The target was the phosphatase NudJ, with the sequence: MSVSENGALKRPALAALAVTVHDGQVLLVRRRNDPDRGIWGYPGGHVEGGETVAAAAVRELHEETGVSAEAVGTLGGLDLIGDHADGSVKHHYYLVAVECRYRAGTPIADDDADQAAWVPVADVLDQKIALSDYVDDLLRQVIER

The starting design was a 63-residue minibinder: MRRRRRRLSYASRREARSLAPLLSPFARRFARDEEGREDFAELLDALRQGKGVRVRYAWVVYQ

Modelled complex:
Amino acid sequence: MSVSENGALKRPALAALAVTVHDGQVLLVRRRNDPDRGIWGYPGGHVEGGETVAAAAVRELHEETGVSAEAVGTLGGLDLIGDHADGSVKHHYYLVAVECRYRAGTPIADDDADQAAWVPVADVLDQKIALSDYVDDLLRQVIER
Amino acid sequence: MRRRRRRLSYASRREARSLAPLLSPFARRFARDEEGREDFAELLDALRQGKGVRVRYAWVVYQ
């Protein structure tokens, strides 16, 4: 039995997301495909073997948006666990929110999204965009420093 | 710096659907292989529908 296989031993899969606030705007991507077409979210993805969480956040940000940034800290994390009907673990994910500082580039969406853009922080906080409460909480942590 | 903690509980239908926008950017990027992508897609679909969802979550925000 391989201990590296996701799901076989219920080891968490690790991902990172990037929260980048610059000039009163936050860098988000909008999904291209159903069922989430038109939904904005933070860039992010899988932490690869041998890669730090900070490096993963920066790499995913660049891959999805073309923007270069540097990681400056960890904002928090999310445990996400899905169970089978019998109570055993089926899915197990841990997602780390990384604060990033903008360095260069103009957002251009990759093939997963139809937009990558600087979105005014006020629009996110006023819920003018379909986002979860967790997006707001992370954003407030950055801007209220 | 004090960590804010929340105890794990099964998400309500509303909570499950509210998690989907946070996670949808990761649909193709969260897992490193096809088995993992299928697992994540199934989880994401369950969250979106809110039906029959047995998902627990907790998040910690550092200050």
């Amino acid at each position: 039995m391989s201990v590296s296989e996701n799901g076989a031993l219920k080891r968490p899969a690790l991902a990172a997301l990037a929260v980048t606030v610059h000039d009163g705007q936050v860098l988000l991507v909008r999904r291209r495909n159903d069922p989430d077409r038109g939904i904005w979210g933070y860039p992010g993805g899988h932490v690869e073997g041998g890669e730090t969480v900070a490096a993963a956040a920066v790499r995913e940000l660049h891959e999805e948006t073309g923007v270069s940034a540097e990681a400056v800290g960890t904002l928090g994390g999310l445990d996400l666990i899905g169970d089978h009907a019998d109570g055993s673990v089926k899915h197990h994910y841990y997602l780390v929110a990384v604060e990033c500082r903008y360095r260069a580039g103009t957002p251009i969406a990759d093939d997963d999204a139809d937009q990558a853009a600087w979105v005014p922080v006020a629009d996110v906080l006023d819920q003018k965009i379909a986002l979860s409460d967790y997006v707001d909480d992370l954003l407030r942590q950055v801007i209220e420093r | 710096m004090r960590r804010r903690r929340r105890r794990l509980s099964y998400a309500s239908r509303r909570e499950a659907r509210s998690l989907a926008p946070l996670l949808s950017p990761f649909a193709r990027r969260f897992a490193r292989d096809e088995e993992g992508r299928e697992d994540f897609a199934e989880l994401l679909d369950a969250l979106r529908q809110g039906k029959g969802v047995r998902v627990r979550y907790a998040w910690v925000v550092y200050q």

All structures were predicted and all outcomes came from comparing those predictions, so nothing here was measured.

The first variant combined p.Leu44Ile in the binder's second helix with p.Tyr57Trp in its second strand. Leu44 had only grazed target Asp36, while Tyr57 lay against target Leu78 and Tyr134. Put simply, the pair was predicted to make the binder stick less tightly, and the starting design remained the current lead. No reliable pose emerged, so contacts could not show which substitution was responsible.

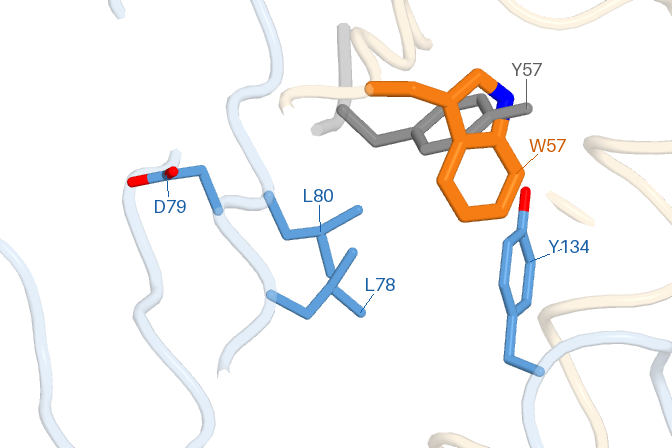
p.Tyr57Trp laid onto the earlier pose, with the old side chain gray, the new one orange, and target Leu78, Asp79, Leu80 and Tyr134 blue. In every panel, a dashed line is a polar contact in that particular model; the text follows the consensus of the predictions, so the two can differ.

Next came p.Ser18Asn and p.Leu22Lys, both in the first helix. Ser18 had brushed target Ser132, and Leu22 had rested on target Tyr42 and Tyr134. This variant showed greatly reduced binding in the prediction and could not be placed with confidence. Putting a charged lysine into a greasy contact was the likelier cause, though neither substitution was tested alone.

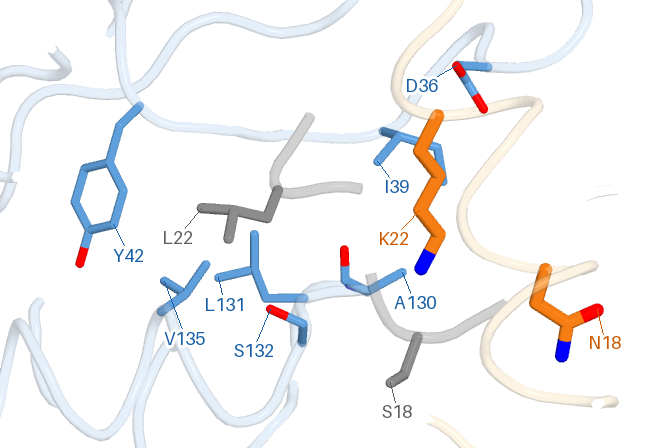
p.Leu22Lys and p.Ser18Asn laid onto the earlier pose, with target Ile39, Tyr42, Ser132 and Val135.

In the second strand, p.Trp59Val replaced a ring that leaned on target Leu78 and Tyr134. After this substitution, the binder was expected to lose affinity relative to the current lead. Its placement was uncertain, but a short, branched valine probably could not cover the surface that the indole had.

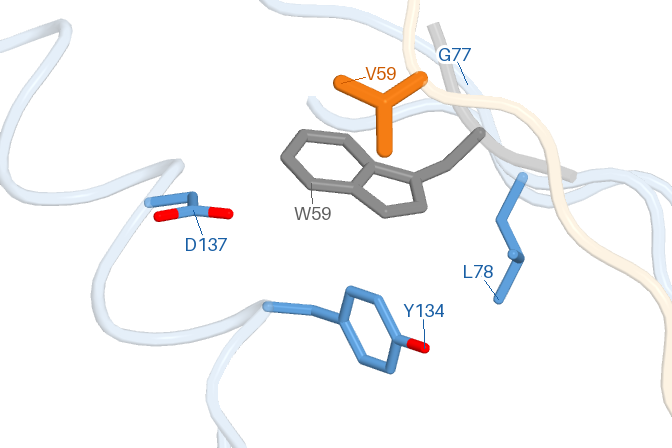
p.Trp59Val laid onto the earlier pose, with target Gly77, Leu78, Tyr134 and Asp137.

Then p.Tyr57Trp was tried by itself, again changing the tyrosine beside target Leu78 and Tyr134. As modelled, the variant looked like a worse binder than the current lead, and it had no dependable pose. Tryptophan was therefore enough to hurt without p.Leu44Ile, perhaps because its wider ring fitted poorly or because it lacked the hydroxyl.

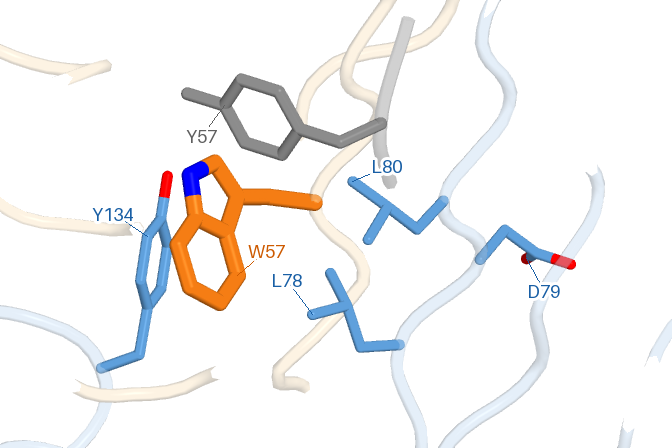
p.Tyr57Trp alone, laid onto the earlier pose near target Leu78, Leu80 and Tyr134.

The next variant changed both helices, with p.Phe30Asp and p.Leu43His. Phe30 had covered target Ala13, Ala15 and Tyr93, and Leu43 had met target His91 and Tyr93. The prediction suggested that the pair might render the binder far less potent at binding. No trustworthy pose was found. Both substitutions put polar groups where hydrophobic side chains had flanked target Tyr93, which plausibly spoiled that patch.

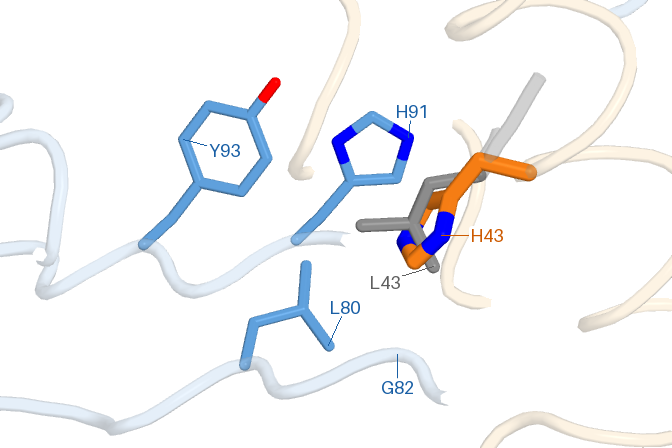
p.Leu43His with target Leu80, Gly82, His91 and Tyr93.

With p.Leu22Phe, the first-helix leucine against target Tyr42 and Tyr134 became aromatic. The computed effect on binding was strongly favorable, and this variant became the current lead. Phe22 kept both partners and also reached target Leu17, Leu95, Val135 and Leu138. Nearby, binder Phe26 traded target Gly45 and Leu95 for Tyr42. The ring seemed to fill a hydrophobic pocket that leucine had only partly occupied, which would also fit the poor showing of the lysine variant.

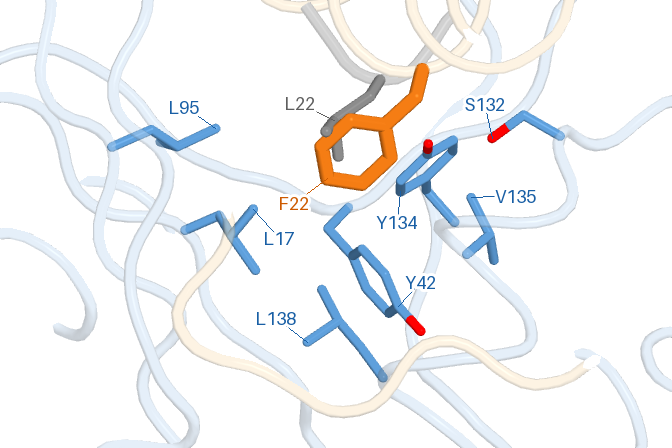
p.Leu22Phe among target Leu17, Tyr42, Leu95, Tyr134, Val135 and Leu138.

On that background, p.Ala58Leu enlarged a second-strand residue whose backbone was then hydrogen-bonded to that of target Gly77. In short, the binder was predicted to hold on less tightly. Leu58 kept the bond and added packing against Gly77, but binder Phe22 lost touch with target Leu95. The extra bulk may have eased Phe22 partly out of its pocket.

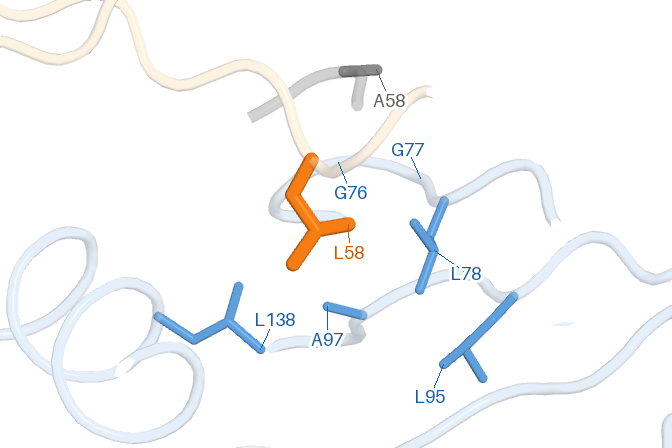
p.Ala58Leu with target Gly76, Gly77, Leu78 and Leu95.

Next door, p.Tyr57Arg replaced a tyrosine that contacted target Leu78 and Tyr134 and now also hydrogen-bonded to the latter. The variant showed reduced predicted binding. Arg57 retained only the packing against Tyr134, and binder Leu8 came away from target Ile81. Since tryptophan had also fared worse, the site appeared to prefer tyrosine's particular combination of a single ring and a hydroxyl.

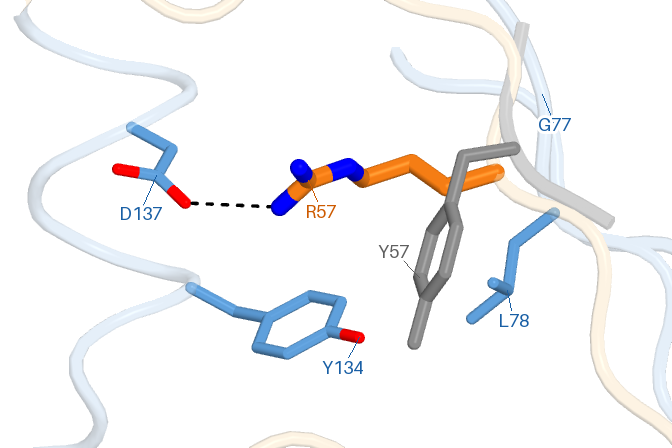
p.Tyr57Arg with target Gly77, Leu78, Tyr134 and Asp137.

Two first-helix substitutions followed, p.Leu23Val and p.Phe26Tyr. Leu23 had touched target Leu80, while Phe26 sat against target Leu17, Tyr42 and Gly44. After these changes, the binder showed a computed gain in affinity over the current lead, and both were carried forward with Phe22.

The pose shifted, with Val23 still on target Leu80 and binder Leu19 and Phe22 now meeting target Leu78. Tyr26 lay against target Leu17, Gly44 and Leu95 and hydrogen-bonded to the backbone of Tyr42. Adding a polar anchor while keeping the ring is an attractive explanation, but the smaller valine may also have let the helix settle, so the credit could not be divided.

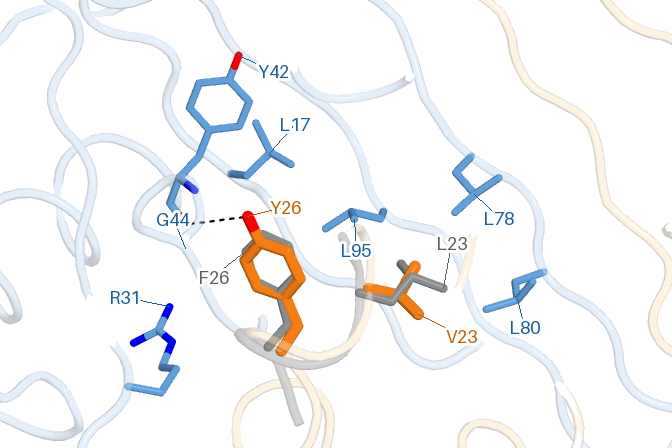
p.Phe26Tyr and p.Leu23Val with target Leu17, Tyr42, Gly44, Leu78, Leu80 and Leu95.

The next variant paired p.Ala27Leu in the first helix with p.Tyr62His near the C terminus. Ala27 had touched target Pro35. Tyr62 had rested on target Leu75 and Gly76, with its backbone hydrogen-bonded to Leu75 and Gln141. In the model this looked like a better binder, and it took over as the current lead.

Leu27 reached target Leu80 and Tyr93, and binder Ser24 gained a hydrogen bond to target Asp36. His62 preserved the old contacts apart from the bond to Gln141. The leucine's new hydrophobic bridge seemed the more likely source of the gain, although no variant isolated it.

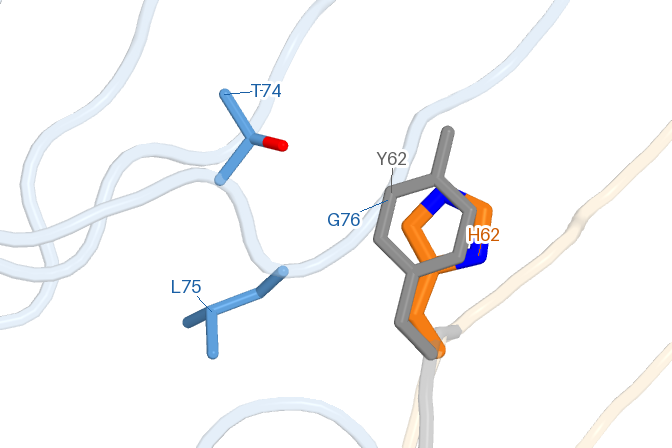
p.Tyr62His beside target Thr74, Leu75 and Gly76.

The substitution p.Ala58Leu then returned in this new setting, where the backbone of Ala58 paired with target Asp79. By prediction, it could leave the binder much less potent at binding than the current lead. Leu58 paired with target Gly77 instead and pressed against Gly76, Gly77 and Tyr94. Binder Phe22 again lost target Leu95, and binder Glu42 lost contacts with target Lys90 and His91. Accommodating leucine apparently pulled the strand out of register, at a cost elsewhere.

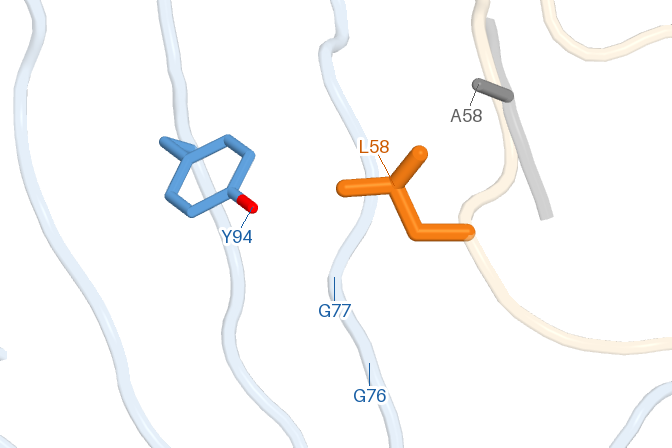
p.Ala58Leu with target Gly76, Gly77 and Tyr94, the old binder laid onto the new pose.

Another variant joined p.Pro25Ala in the first helix to p.Arg56Leu in the second strand. Pro25 had contacted target Arg31 and Asp36. Arg56 had made backbone and packing contacts with target Ile81, plus a salt bridge to Asp83. The modelled effect on binding was strongly unfavorable. The pose moved, Ala25 kept only Arg31, and the backbone of Leu56 paired with target Asp79. Losing the salt bridge may have freed the strand to slide, though removing the proline could also have mattered.

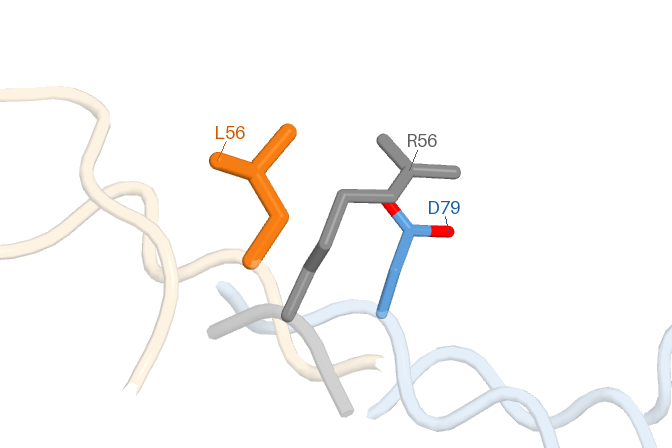
p.Arg56Leu with target Asp79, the old binder laid onto the new pose.

In the first helix, p.Ser18Gly removed a side chain that only skimmed target Ser132 and Tyr134. Simply put, the binder was expected to stick less tightly. Gly18 still grazed Tyr134, and the contacts offered little explanation. Glycine's flexibility may have made the helix less stable.

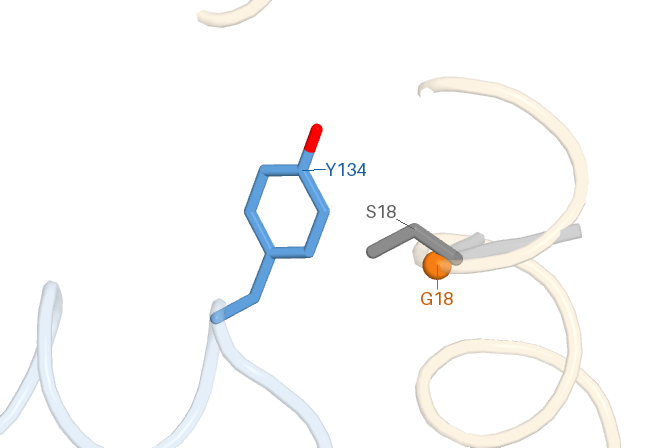
p.Ser18Gly near target Tyr134.

In the second helix, p.Leu47Met altered a residue in marginal contact with target Leu80. The variant showed sharply reduced binding in the model. Met47 did settle against Leu80, but the pose shifted, binder Leu27 lost that same partner, and binder Arg29 stopped packing against target Gly45. The longer methionine may have competed for a surface that was already well covered.

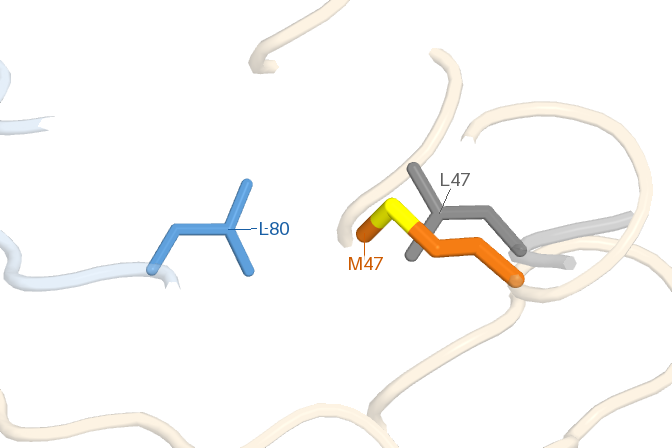
p.Leu47Met near target Leu80.

Toward the end of the second strand, p.Val61Ile lengthened a side chain lying on target Leu138 and Gln141. Afterward, the predicted affinity was about level with that of the current lead, so valine stayed. Ile61 had the same partners, suggesting that either branched hydrophobic residue could serve there.

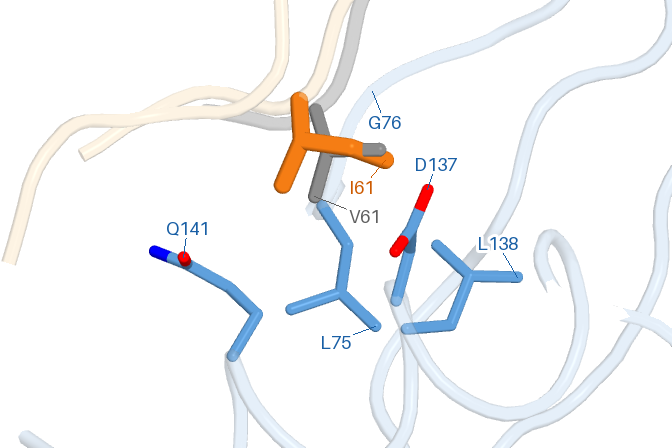
p.Val61Ile with target Leu75, Asp137, Leu138 and Gln141.

Then p.Arg28Asn and p.Leu43Thr were made together, one in each helix. Arg28 had formed salt bridges with target Asp36 and Asp112, and Leu43 had nestled against target His91 and Tyr93. The modelled variant looked like a far worse binder than the current lead. Asn28 merely touched target Pro35, while Thr43 contacted and hydrogen-bonded to His91 but no longer reached Tyr93. The lost charge pairing, the lost hydrophobic cover or both could account for the drop.

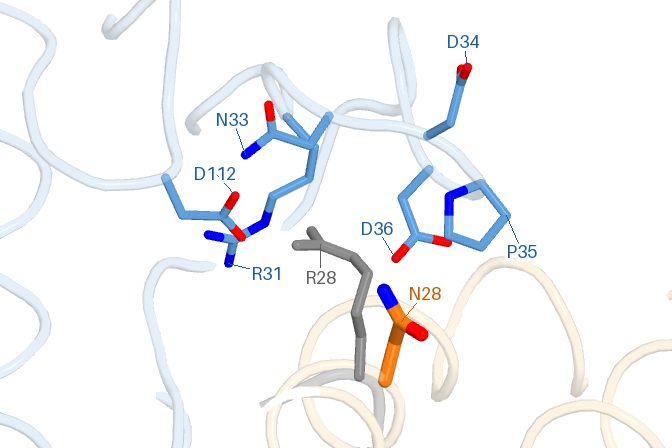
p.Arg28Asn with target Arg31, Pro35, Asp36 and Asp112.

The loop substitution p.Arg32Leu came with another try of p.Tyr57Trp. Arg32 had lain against target His46 and hydrogen-bonded to it, while Tyr57 touched target Leu78 and Leu80 and hydrogen-bonded to Tyr134. The computation indicated that the pair might make the binder far less potent at binding. Leu32 hardly reached His46, and Trp57 met Leu78 and Tyr134 without the hydrogen bond. Tryptophan had already hurt alone on the starting design, so it probably contributed here too.

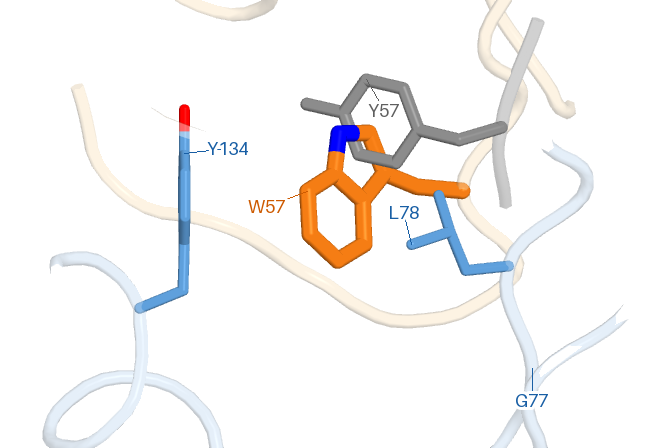
p.Tyr57Trp with target Gly77, Leu78 and Tyr134, the old binder laid onto the new pose.

The same arginine on target His46 was changed by p.Arg32Asp, alongside p.Val60Gln at a strand position whose backbone paired with target Gly77. The predicted effect on binding was unfavorable. Asp32 made no lasting contact, and Gln60 lost the pairing and only brushed target Leu75. Giving up His46 and fraying the strand were both plausible causes.

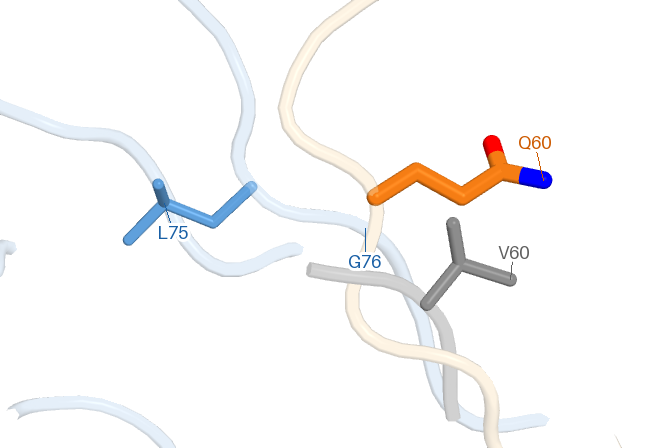
p.Val60Gln with target Leu75 and Gly76, the old binder laid onto the new pose.

The best design overall carried p.Leu22Phe, p.Leu23Val, p.Phe26Tyr, p.Ala27Leu and p.Tyr62His. It had a confidently modelled interface and was predicted to bind far better than the start. Its sequence was: MRRRRRRLSYASRREARSLAPFVSPYLRRFARDEEGREDFAELLDALRQGKGVRVRYAWVVHQ

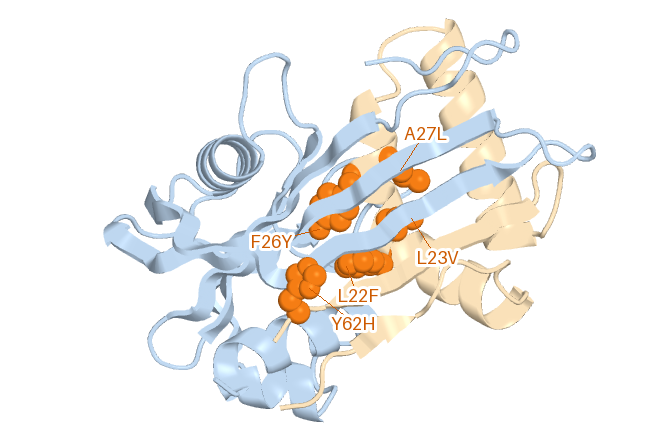
The final complex, with the target pale blue, the binder pale orange and the side chains that differ from the start as orange spheres.

Against NudJ, the predictions favored a first helix with a well-filled hydrophobic face. The clearest case was phenylalanine at binder position 22, among target Leu17, Leu95, Tyr134 and Val135. Tyr26 with Val23, and Leu27 with His62, were favored as pairs. The preferred designs also kept hydrophobic Phe30 and Leu43 around target Tyr93, Arg28 by target Asp36 and Asp112, and Arg32 on target His46, although these were only changed in combinations. Binder Arg29 paired with target Glu60, Glu64 and Asp111 but was never varied.

The predictions also favored a second strand paired backbone to backbone along target Leu75 to Asp83, with arginine at binder position 56, tyrosine at 57, a small alanine at 58, tryptophan at 59, valine at 60, and valine or isoleucine at 61. They disfavored variants that put charge into hydrophobic contacts, removed interface arginines or placed glycine at position 18. Leucine at 58 and methionine at 47 were also disfavored, as each gained local contact while established contacts elsewhere were lost.